# Minibinder design against Myxococcia phosphoribosylglycinamide formyltransferase

Target, phosphoribosylglycinamide formyltransferase from Myxococcia: MTAEGESGDRGRRLRIAVLLSGNGTSLENLFEQIDRGLPAEVVCVLSSKKTAYGLKRAEKRGIPAIAVPRRDHRDVTAFNDALHEALDRHDPDLVCLLGFLSPFELRGRYEGRALNVHPALIPAFSGKGFYGHHVHEAVLESGVKLTGATVHFVSAGYDEGPILLQDTVPVEEDDTPESLAARVQALERRLLPEAVRLIAEGRVRIEGGRTRIAPARSAEED

Starting binder: QSAALIGVQRRMLLAFLRRRVQRLRASGEDEDAAEDYSDLLKQLENVDAADVADQIEFTLAIALEMLDDDDDDEDELQRIANANQ

The two are predicted to dock like this:
Amino acid sequence: MTAEGESGDRGRRLRIAVLLSGNGTSLENLFEQIDRGLPAEVVCVLSSKKTAYGLKRAEKRGIPAIAVPRRDHRDVTAFNDALHEALDRHDPDLVCLLGFLSPFELRGRYEGRALNVHPALIPAFSGKGFYGHHVHEAVLESGVKLTGATVHFVSAGYDEGPILLQDTVPVEEDDTPESLAARVQALERRLLPEAVRLIAEGRVRIEGGRTRIAPARSAEED
Amino acid sequence: QSAALIGVQRRMLLAFLRRRVQRLRASGEDEDAAEDYSDLLKQLENVDAADVADQIEFTLAIALEMLDDDDDDEDELQRIANANQ
């Protein structure tokens, strides 16, 4: 019962499918935020690798956890046929790519309904070849004093979809790729749930390749 | 489960995974298996303390599933699985 929530019975929770390829720490963070009242639910978790611990995180919560190994499919199209077959069974409102290392095709179905989190300030340090620690290595080599994270909608191009949220972290003189990654990951843990909340509250529109965010509806004038 | 025994189990499993990856890459015969064991290795190397026991269990299950029927390493994986007794 959601009796402690004054209007919880009236809202529909946002149905999220998560795509991942690894440990799933971002999935775990999303679970924690849902436990704390984020108006969403994870309805399935798909992995491009059978070795991804993120699958176990879903299983421990009784959530369908499905391996769709990229290597089992001869090309990107066949791989996405299998991904979409699994996604369609769960009818998600939103697809979140959380450390997903394989191409996801929108297919006229998930345009404006698929999010990715990139560990840099798009358009900097983005595009083909920029993933995982490679991003942070490039940031450190470049000499920039700020980096950050970007939550954006998926498009056909790598890291090219409309940006929803973006924020910075400092680059410290003594940073290693590992220490910088940890700082950026902490920012990602804040931004992703915020992005999900905005979408769940119906506050996001995409106009002309850009997002617009409506203000929160307030019980009192805000 | 004792934190000390889980620590021993983790070290044994890490050593197993490192040797397995080295052997597979040296032979060149099964690049897919080498990649899978390398993924398991990286995940176990970077595990949060709260997840260590569950990560070990998950890793052992996948590693045992990946073995051929006659693989010499089955006994070693079973010994590692029992190390938290």
């Amino acid at each position: 019962m959601t009796a402690e929530g004054e209007s919880g019975d009236r809202g529909r929770r946002l149905r999220i499918a998560v795509l991942l390829s690894g440990n799933g720490t971002s999935l775990e963070n999303l679970f924690e935020q849902i436990d704390r009242g984020l108006p969403a639910e994870v309805v399935c978790v798909l992995s491009s690798k059978k070795t991804a611990y993120g699958l176990k995180r879903a299983e421990k919560r009784g959530i369908p956890a499905i391996a769709v190994p990229r290597r089992d499919h001869r090309d990107v199209t066949a791989f996405n046929d299998a991904l979409h077959e699994a996604l369609d069974r769960h009818d998600p409102d939103l697809v979140c790519l959380l450390g997903f290392l394989s191409p996801f095709e929108l297919r006229g179905r998930y345009e404006g309904r698929a999010l990715n989190v990139h560990p840099a300030l798009i358009p900097a340090f983005s595009g083909k070849g920029f993933y995982g620690h490679h991003v942070h290595e490039a940031v450190l080599e470049s000499g920039v004093k700020l980096t950050g994270a970007t939550v954006h909608f998926v498009s056909a191009g790598y890291d090219e979809g409309p940006i929803l949220l973006q924020d910075t972290v400092p680059v410290e003189e003594d940073d290693t790729p590992e220490s910088l990654a940890a700082r950026v990951q902490a920012l990602e843990r804040r931004l992703l749930p915020e992005a999900v909340r905005l979408i769940a509250e119906g506050r996001v529109r995409i106009e002309g390749g850009r997002t617009r965010i409506a203000p929160a509806r307030s019980a009192e004038e805000d | 489960q004792s934190a000390a025994l889980i620590g021993v189990q983790r070290r044994m499993l890490l050593a197993f995974l490192r040797r397995r990856v080295q052997r597979l890459r040296a032979s060149g015969e099964d690049e897919d298996a080498a990649e899978d064991y390398s993924d398991l290795l990286k995940q176990l190397e970077n595990v949060d303390a709260a997840d260590v026991a569950d990560q070990i269990e998950f890793t052992l299950a996948i590693a045992l599933e990946m073995l051929d029927d006659d693989d010499d390493d089955e006994d070693e994986l079973q010994r590692i699985a029992n190390a938290n007794q």

Every structure and outcome here comes from computational prediction, and none has been measured in an assay.

## 1. D39E + L40I

This step tests D39E + L40I on the starting binder, the first template. Predicted verdict: a large loss. Binder E39 keeps the aspartate's salt bridge to target K49 and hydrogen bond to target T51, and I40 touches T51 as the leucine did. Binder Q43 gains contact with target Y53 but loses a hydrogen bond to the target N23 backbone. These small shifts do not explain so large a drop. The template stays.

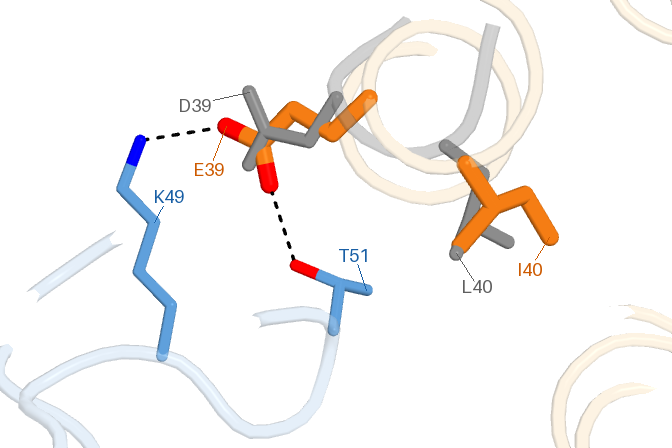
D39E + L40I beside target K49 and T51, with old side chains in gray, new ones in orange and target residues in blue. Dashes in these pictures mark polar contacts in a single prediction; the discussion ignores those that don't recur across predictions.

## 2. F58W + N82R

Compared with the template, F58W + N82R produces tighter predicted binding. On binder helix 3, F58 lies against target T51, A52, Y53 and K56. Tryptophan keeps these contacts, reaches target L55 and hydrogen-bonds to the T51 backbone, which phenylalanine's ring cannot do. Position 82, on helix 4, has no lasting target contact before or after. The larger ring and its NH are the likely source of the gain, though W58 is not tested alone. Both changes enter the template.

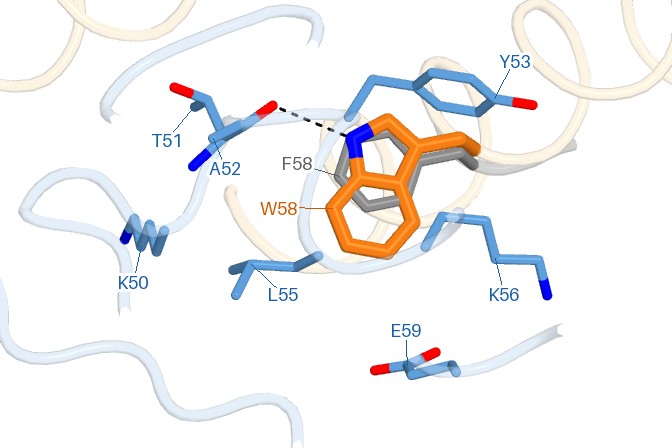
F58W among target K50, T51, A52, Y53, L55, K56 and E59.

## 3. D32T + L40S + Q55S + W58E

It seems from the prediction that D32T + L40S + Q55S + W58E is very unfavorable to binding. The variant cannot be placed on the target with confidence, so only the old contacts are known. Binder D32 touches target R71, L40 touches T51, Q55 hydrogen-bonds to N23, and W58 covers the patch around Y53. Smaller, polar replacements probably strip away too much packing. The template is unchanged.

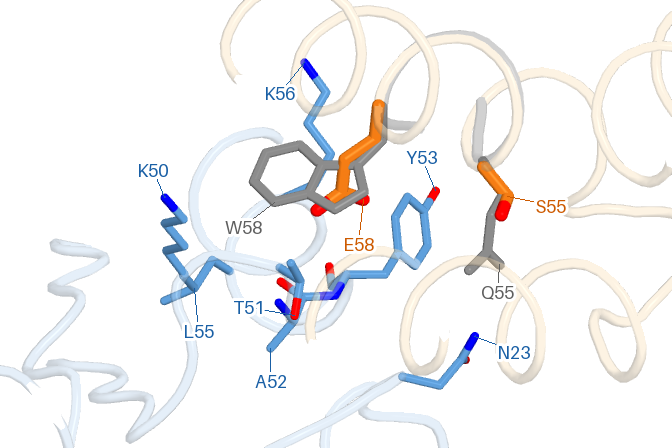
W58E and Q55S laid onto the template's pose, near target N23, T51, Y53 and K56.

## 4. N46Q + I62V

By the model's reckoning, the N46Q + I62V variant binds about as well as the template. Binder position 46, on helix 2, stays clear of the target with either amide. On helix 3, I62 only grazes target K50 and T51, while the smaller valine settles against T51, and binder M66 moves against K50. This edge of the interface appears tolerant. Neither change is kept.

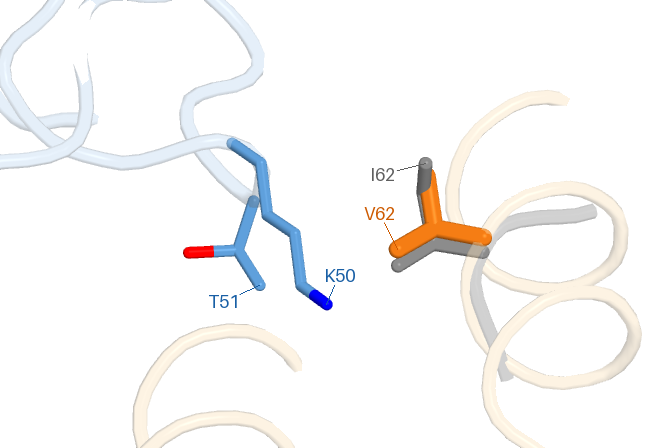
I62V next to target K50 and T51.

## 5. D32I + Q43L + D51M + M66G

The predicted verdict on D32I + Q43L + D51M + M66G is a large loss. No reliable pose emerges. In the template, binder Q43 hydrogen-bonds to the backbone of target N23, T51 and Y53, and binder D51 forms a salt bridge with target R57. Leucine and methionine can do neither job. D32I also removes an acid beside target R71, and glycine may loosen helix 3. Any of these could contribute, and all are dropped.

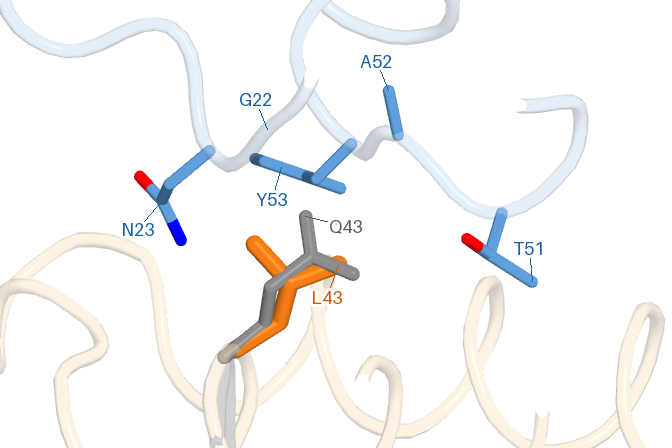
Q43L laid onto the template's pose, with target G22, N23, T51, A52 and Y53.

## 6. Q43E + W58F + A61K + D68S

Q43E + W58F + A61K + D68S produces looser computed binding than the template. Binder E43 bonds to target N23 but gives up the glutamine's backbone hydrogen bonds, plausibly because a carboxylate has no NH to donate. F58 loses the bond to the target T51 backbone and the contact with L55. Binder K61 adds a salt bridge to target E59, while loop position 68 stays out of contact. The losses at 43 and 58 seem to outweigh the new ion pair. The template stands.

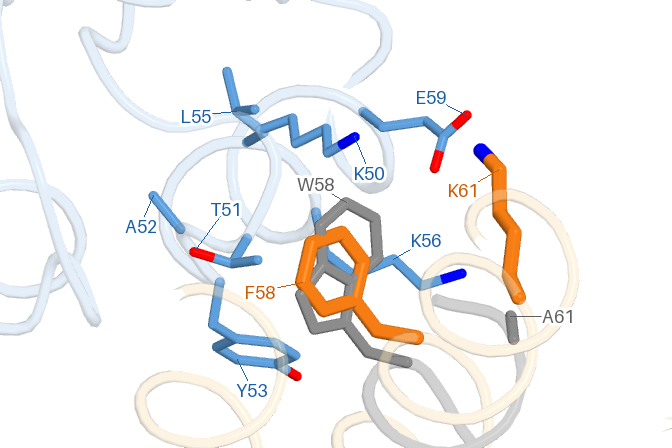
W58F and A61K near target T51, Y53, L55, K56 and E59.

## 7. D32Y + D54Y

Placed in the template, D32Y + D54Y looks very unfavorable to modelled binding. Binder Y32 still touches target R71. Y54 rests against target Y53 and K60 but cannot keep the aspartate's salt bridge to K60, which binder D51 picks up. Contact survives at both sites, so the likelier cost is removing two negative charges facing a basic surface. Neither tyrosine is retained.

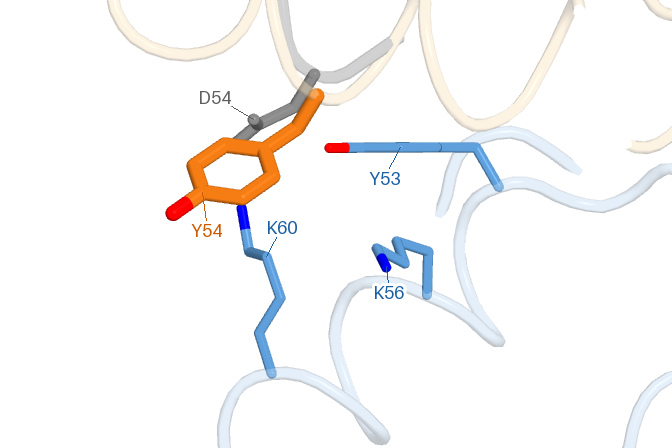
D54Y beside target Y53, K56 and K60.

## 8. D32F + Q43W + D51R + W58M

The model rates D32F + Q43W + D51R + W58M a much weaker binder than the template. Its position on the target is uncertain. D51R puts a positive charge where the binder paired with target R57, and D32F removes the acid near target R71. Tryptophan may be too bulky for the backbone-binding site of binder Q43, and M58 lacks the indole that bonds to target T51. These effects cannot be separated, and the template stays.

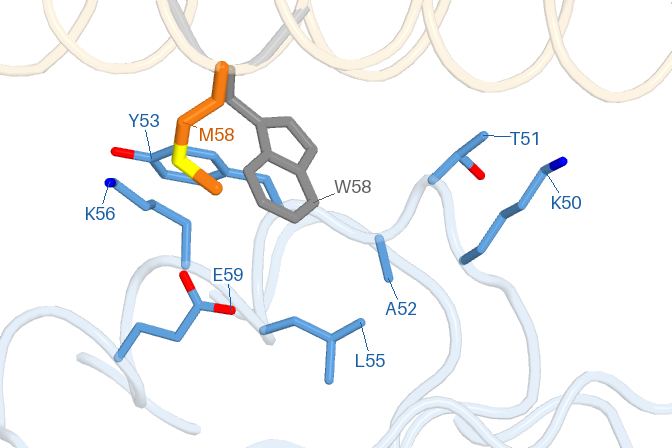
W58M laid onto the template's pose, near target T51, A52, Y53, L55 and K56.

## 9. D32Y + D36Q + Q43V + Q55L

For D32Y + D36Q + Q43V + Q55L, the computed verdict is a large loss. The model finds no dependable binding arrangement. Binder D36, on helix 2, normally bridges to target K50 and R71, and neutralizing it along with D32 plausibly weakens the hold on R71. Valine and leucine also cannot replace the hydrogen bonds that binder Q43 and Q55 make around target N23. Nothing carries forward.

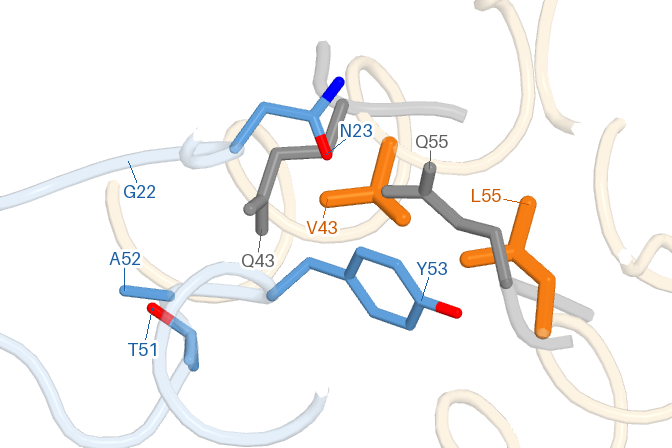
Q43V and Q55L with target G22, N23, T51, A52 and Y53.

## 10. I62V + M66T

I62V + M66T gives predicted binding roughly equivalent to the template's. Binder V62 again sits against target T51, and T66 only brushes target K50, as methionine does. Binder D54 loses its contact with target Y53 at no evident cost. Both changed side chains lie at the rim, which may be why shrinking them matters little. The template is retained.

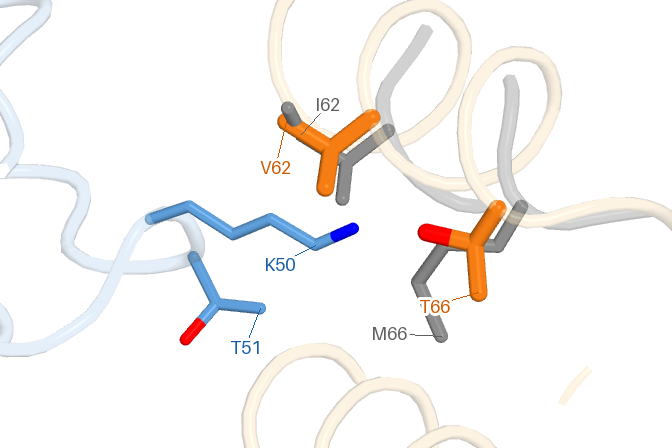
I62V and M66T beside target K50 and T51.

## 11. N46Q + M66T

N46Q + M66T seems unfavorable to binding in the prediction. Binder Q46 stays off the target and T66 just skims target K50. Elsewhere, binder D39 gains contact with target T51, Q43 stops resting against N23, and D54 leaves Y53. Each change has already appeared in a neutral pair, and the local contacts do not explain this loss. Both are discarded.

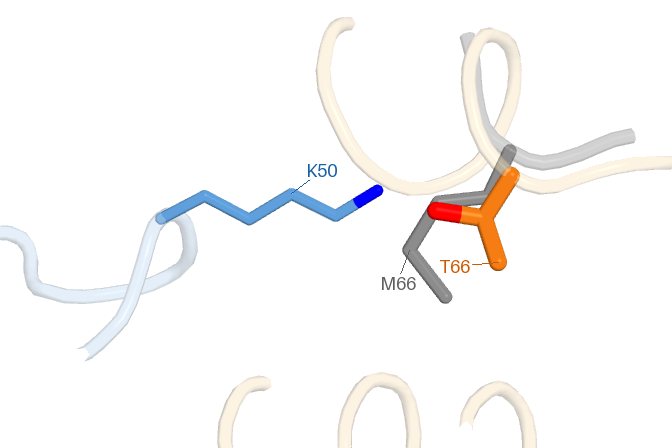
M66T next to target K50.

## 12. D36T + L40V

As modelled, the D36T + L40V variant is a weaker binder than the template. Binder T36 trades the salt bridges to target K50 and R71 for a hydrogen bond to R71, while V40 still touches target T51. Binder D32 also loses contact with R71, and E35 loses its bridge to target K49. Some new packing at target T51 and G22 apparently fails to make up for the thinner charge network. The template holds.

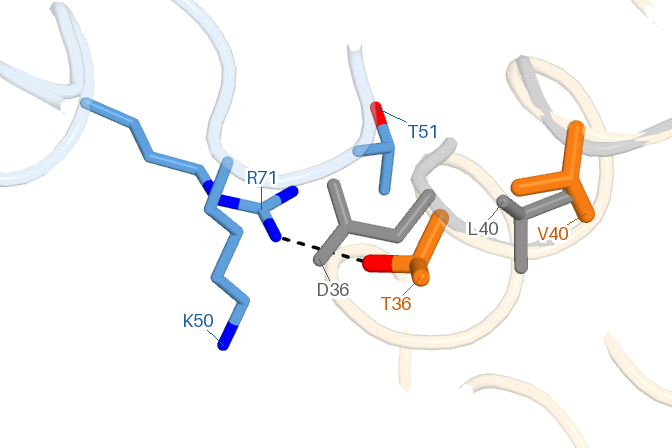
D36T and L40V facing target K50, T51 and R71.

## 13. R20K + N46Q

R20K + N46Q receives a neutral predicted verdict. Binder position 20, on helix 1, keeps its positive charge, and position 46 keeps its amide. Neither engages the target, and the only new contact is binder M66 against target K50. Conservative swaps away from the interface would be expected to matter little. They are not adopted.

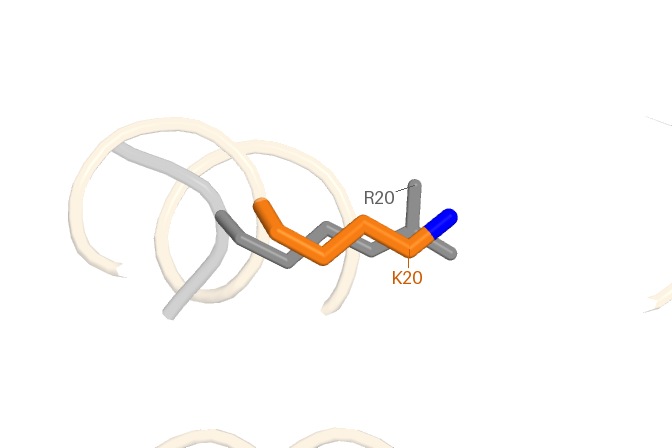
R20K, with no target residue close enough to draw.

## 14. R20K + A49P + A50V + V52L

R20K + A49P + A50V + V52L yields about the same computed binding as the template. Binder positions 49, 50 and 52 lie at the start of helix 3 and, like 20, make no sustained target contact. Proline is often tolerated in a helix's first turn, which may explain why P49 does no evident harm. The template is unchanged.

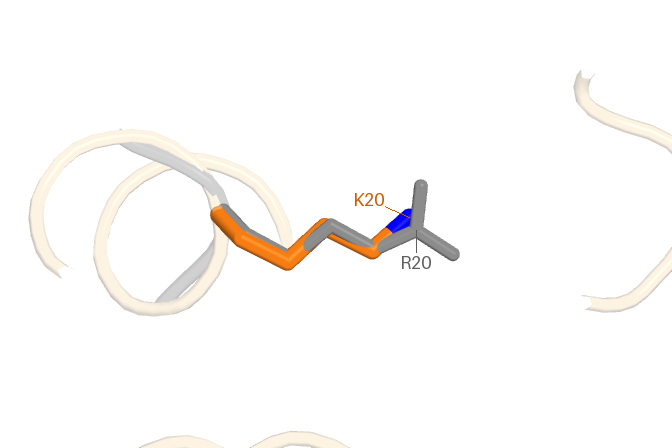
R20K in this variant, too far from the target for any of its residues to appear.

## 15. D36G + L40I + D51G + Q55E

The prediction suggests that D36G + L40I + D51G + Q55E is very unfavorable to binding. No trustworthy complex results. The glycines remove the binder's salt bridges from D36 to target K50 and R71 and from D51 to target R57, and may destabilize their helices. Q55E alters a hydrogen-bond partner of target N23. L40I features in a second large loss, again with other changes. None is kept.

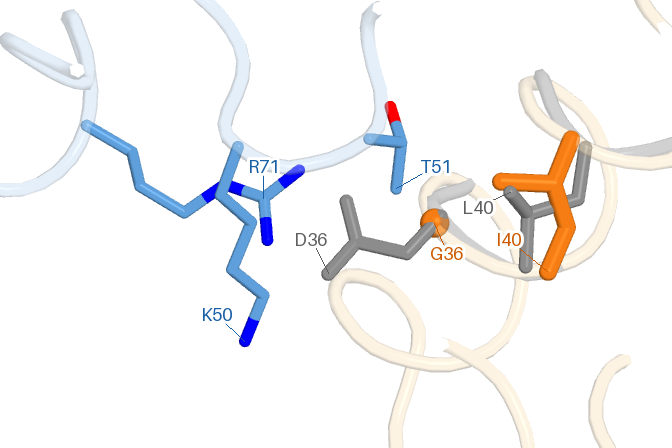
D36G and L40I laid onto the template's pose, with target K50, T51 and R71.

## 16. D32E + Q43I

By the model's estimate, D32E + Q43I makes a much weaker binder than the template. The pose again becomes uncertain. Binder E32 preserves the negative charge near target R71, whereas I43 has no side-chain group to bond with the backbone of target N23, T51 and Y53. That makes Q43I the likelier cause, although glutamate's extra length could also matter. The template stays.

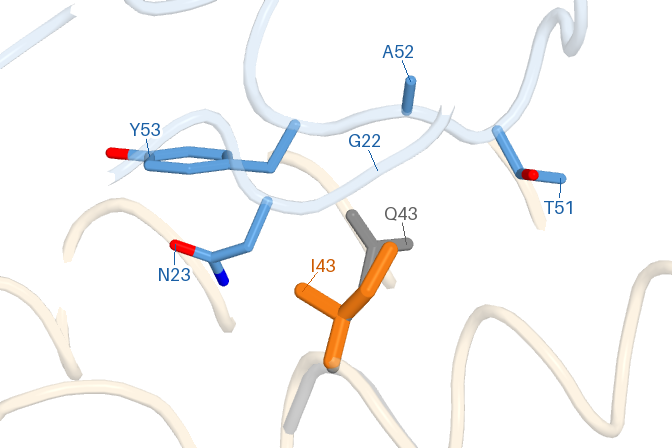
Q43I laid onto the template's pose, with target G22, N23, T51, A52 and Y53.

## 17. A34L + V47A + V52L + A61K

A34L + V47A + V52L + A61K produces tighter predicted binding than the template. Binder positions 34, 47 and 52 remain out of contact. On helix 3, lysine reaches where A61 cannot and forms a salt bridge with target E59. Binder E57 pairs with target K56, and I62 and M66 close against T51 and K50, although Q43 loses its contacts with N23.

The same two salt bridges appear in step 6, but here Q43 and W58 remain in place. K61 plausibly helps, though the other changes may contribute by adjusting the binder's fold. All four enter the template.

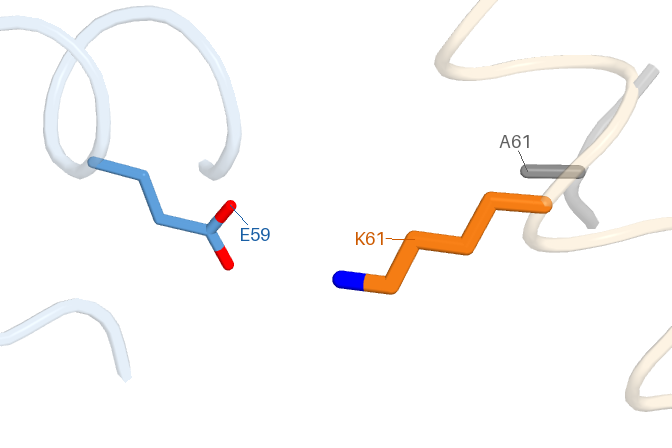
A61K beside target E59.

## What the target wants

The best design carries A34L + V47A + V52L + F58W + A61K + N82R. It is predicted to bind better than the start, with a confidently modelled interface.

Final binder: QSAALIGVQRRMLLAFLRRRVQRLRASGEDEDALEDYSDLLKQLENADAADLADQIEWTLKIALEMLDDDDDDEDELQRIARANQ

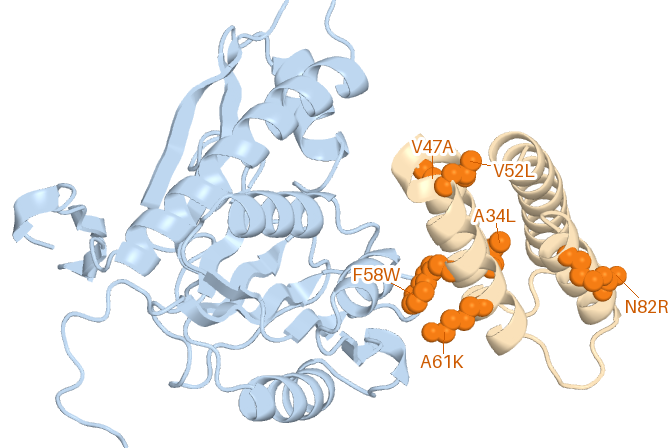
The final complex, with the target in pale blue, the binder in pale orange and side chains that differ from the start as orange spheres.

The predictions favor acids facing this largely basic site. On binder helix 2, D32, E35, D36 and D39 pair with target K49, K50 and R71. On helix 3, D51, D54 and E57 meet target R57, K60 and K56. The exception is target E59, which suits a lysine at binder position 61.

At the center, the predictions favor side chains that both pack and hydrogen-bond. Binder W58 covers target T51, A52, Y53, L55 and K56 and bonds to the T51 backbone. Q43 bonds to the backbone of target T51 and Y53, and Q55 to target N23. Leucine at binder position 40 adds nonpolar contact with T51.

They disfavor neutralizing or reversing the interface acids, replacing either glutamine, or shrinking W58. Even conservative swaps at binder positions 39 and 40 fare badly together. Positions 20, 46, 62 and 66 look more forgiving, though not in every combination. Since every step combines changes, these preferences for individual positions remain inferences.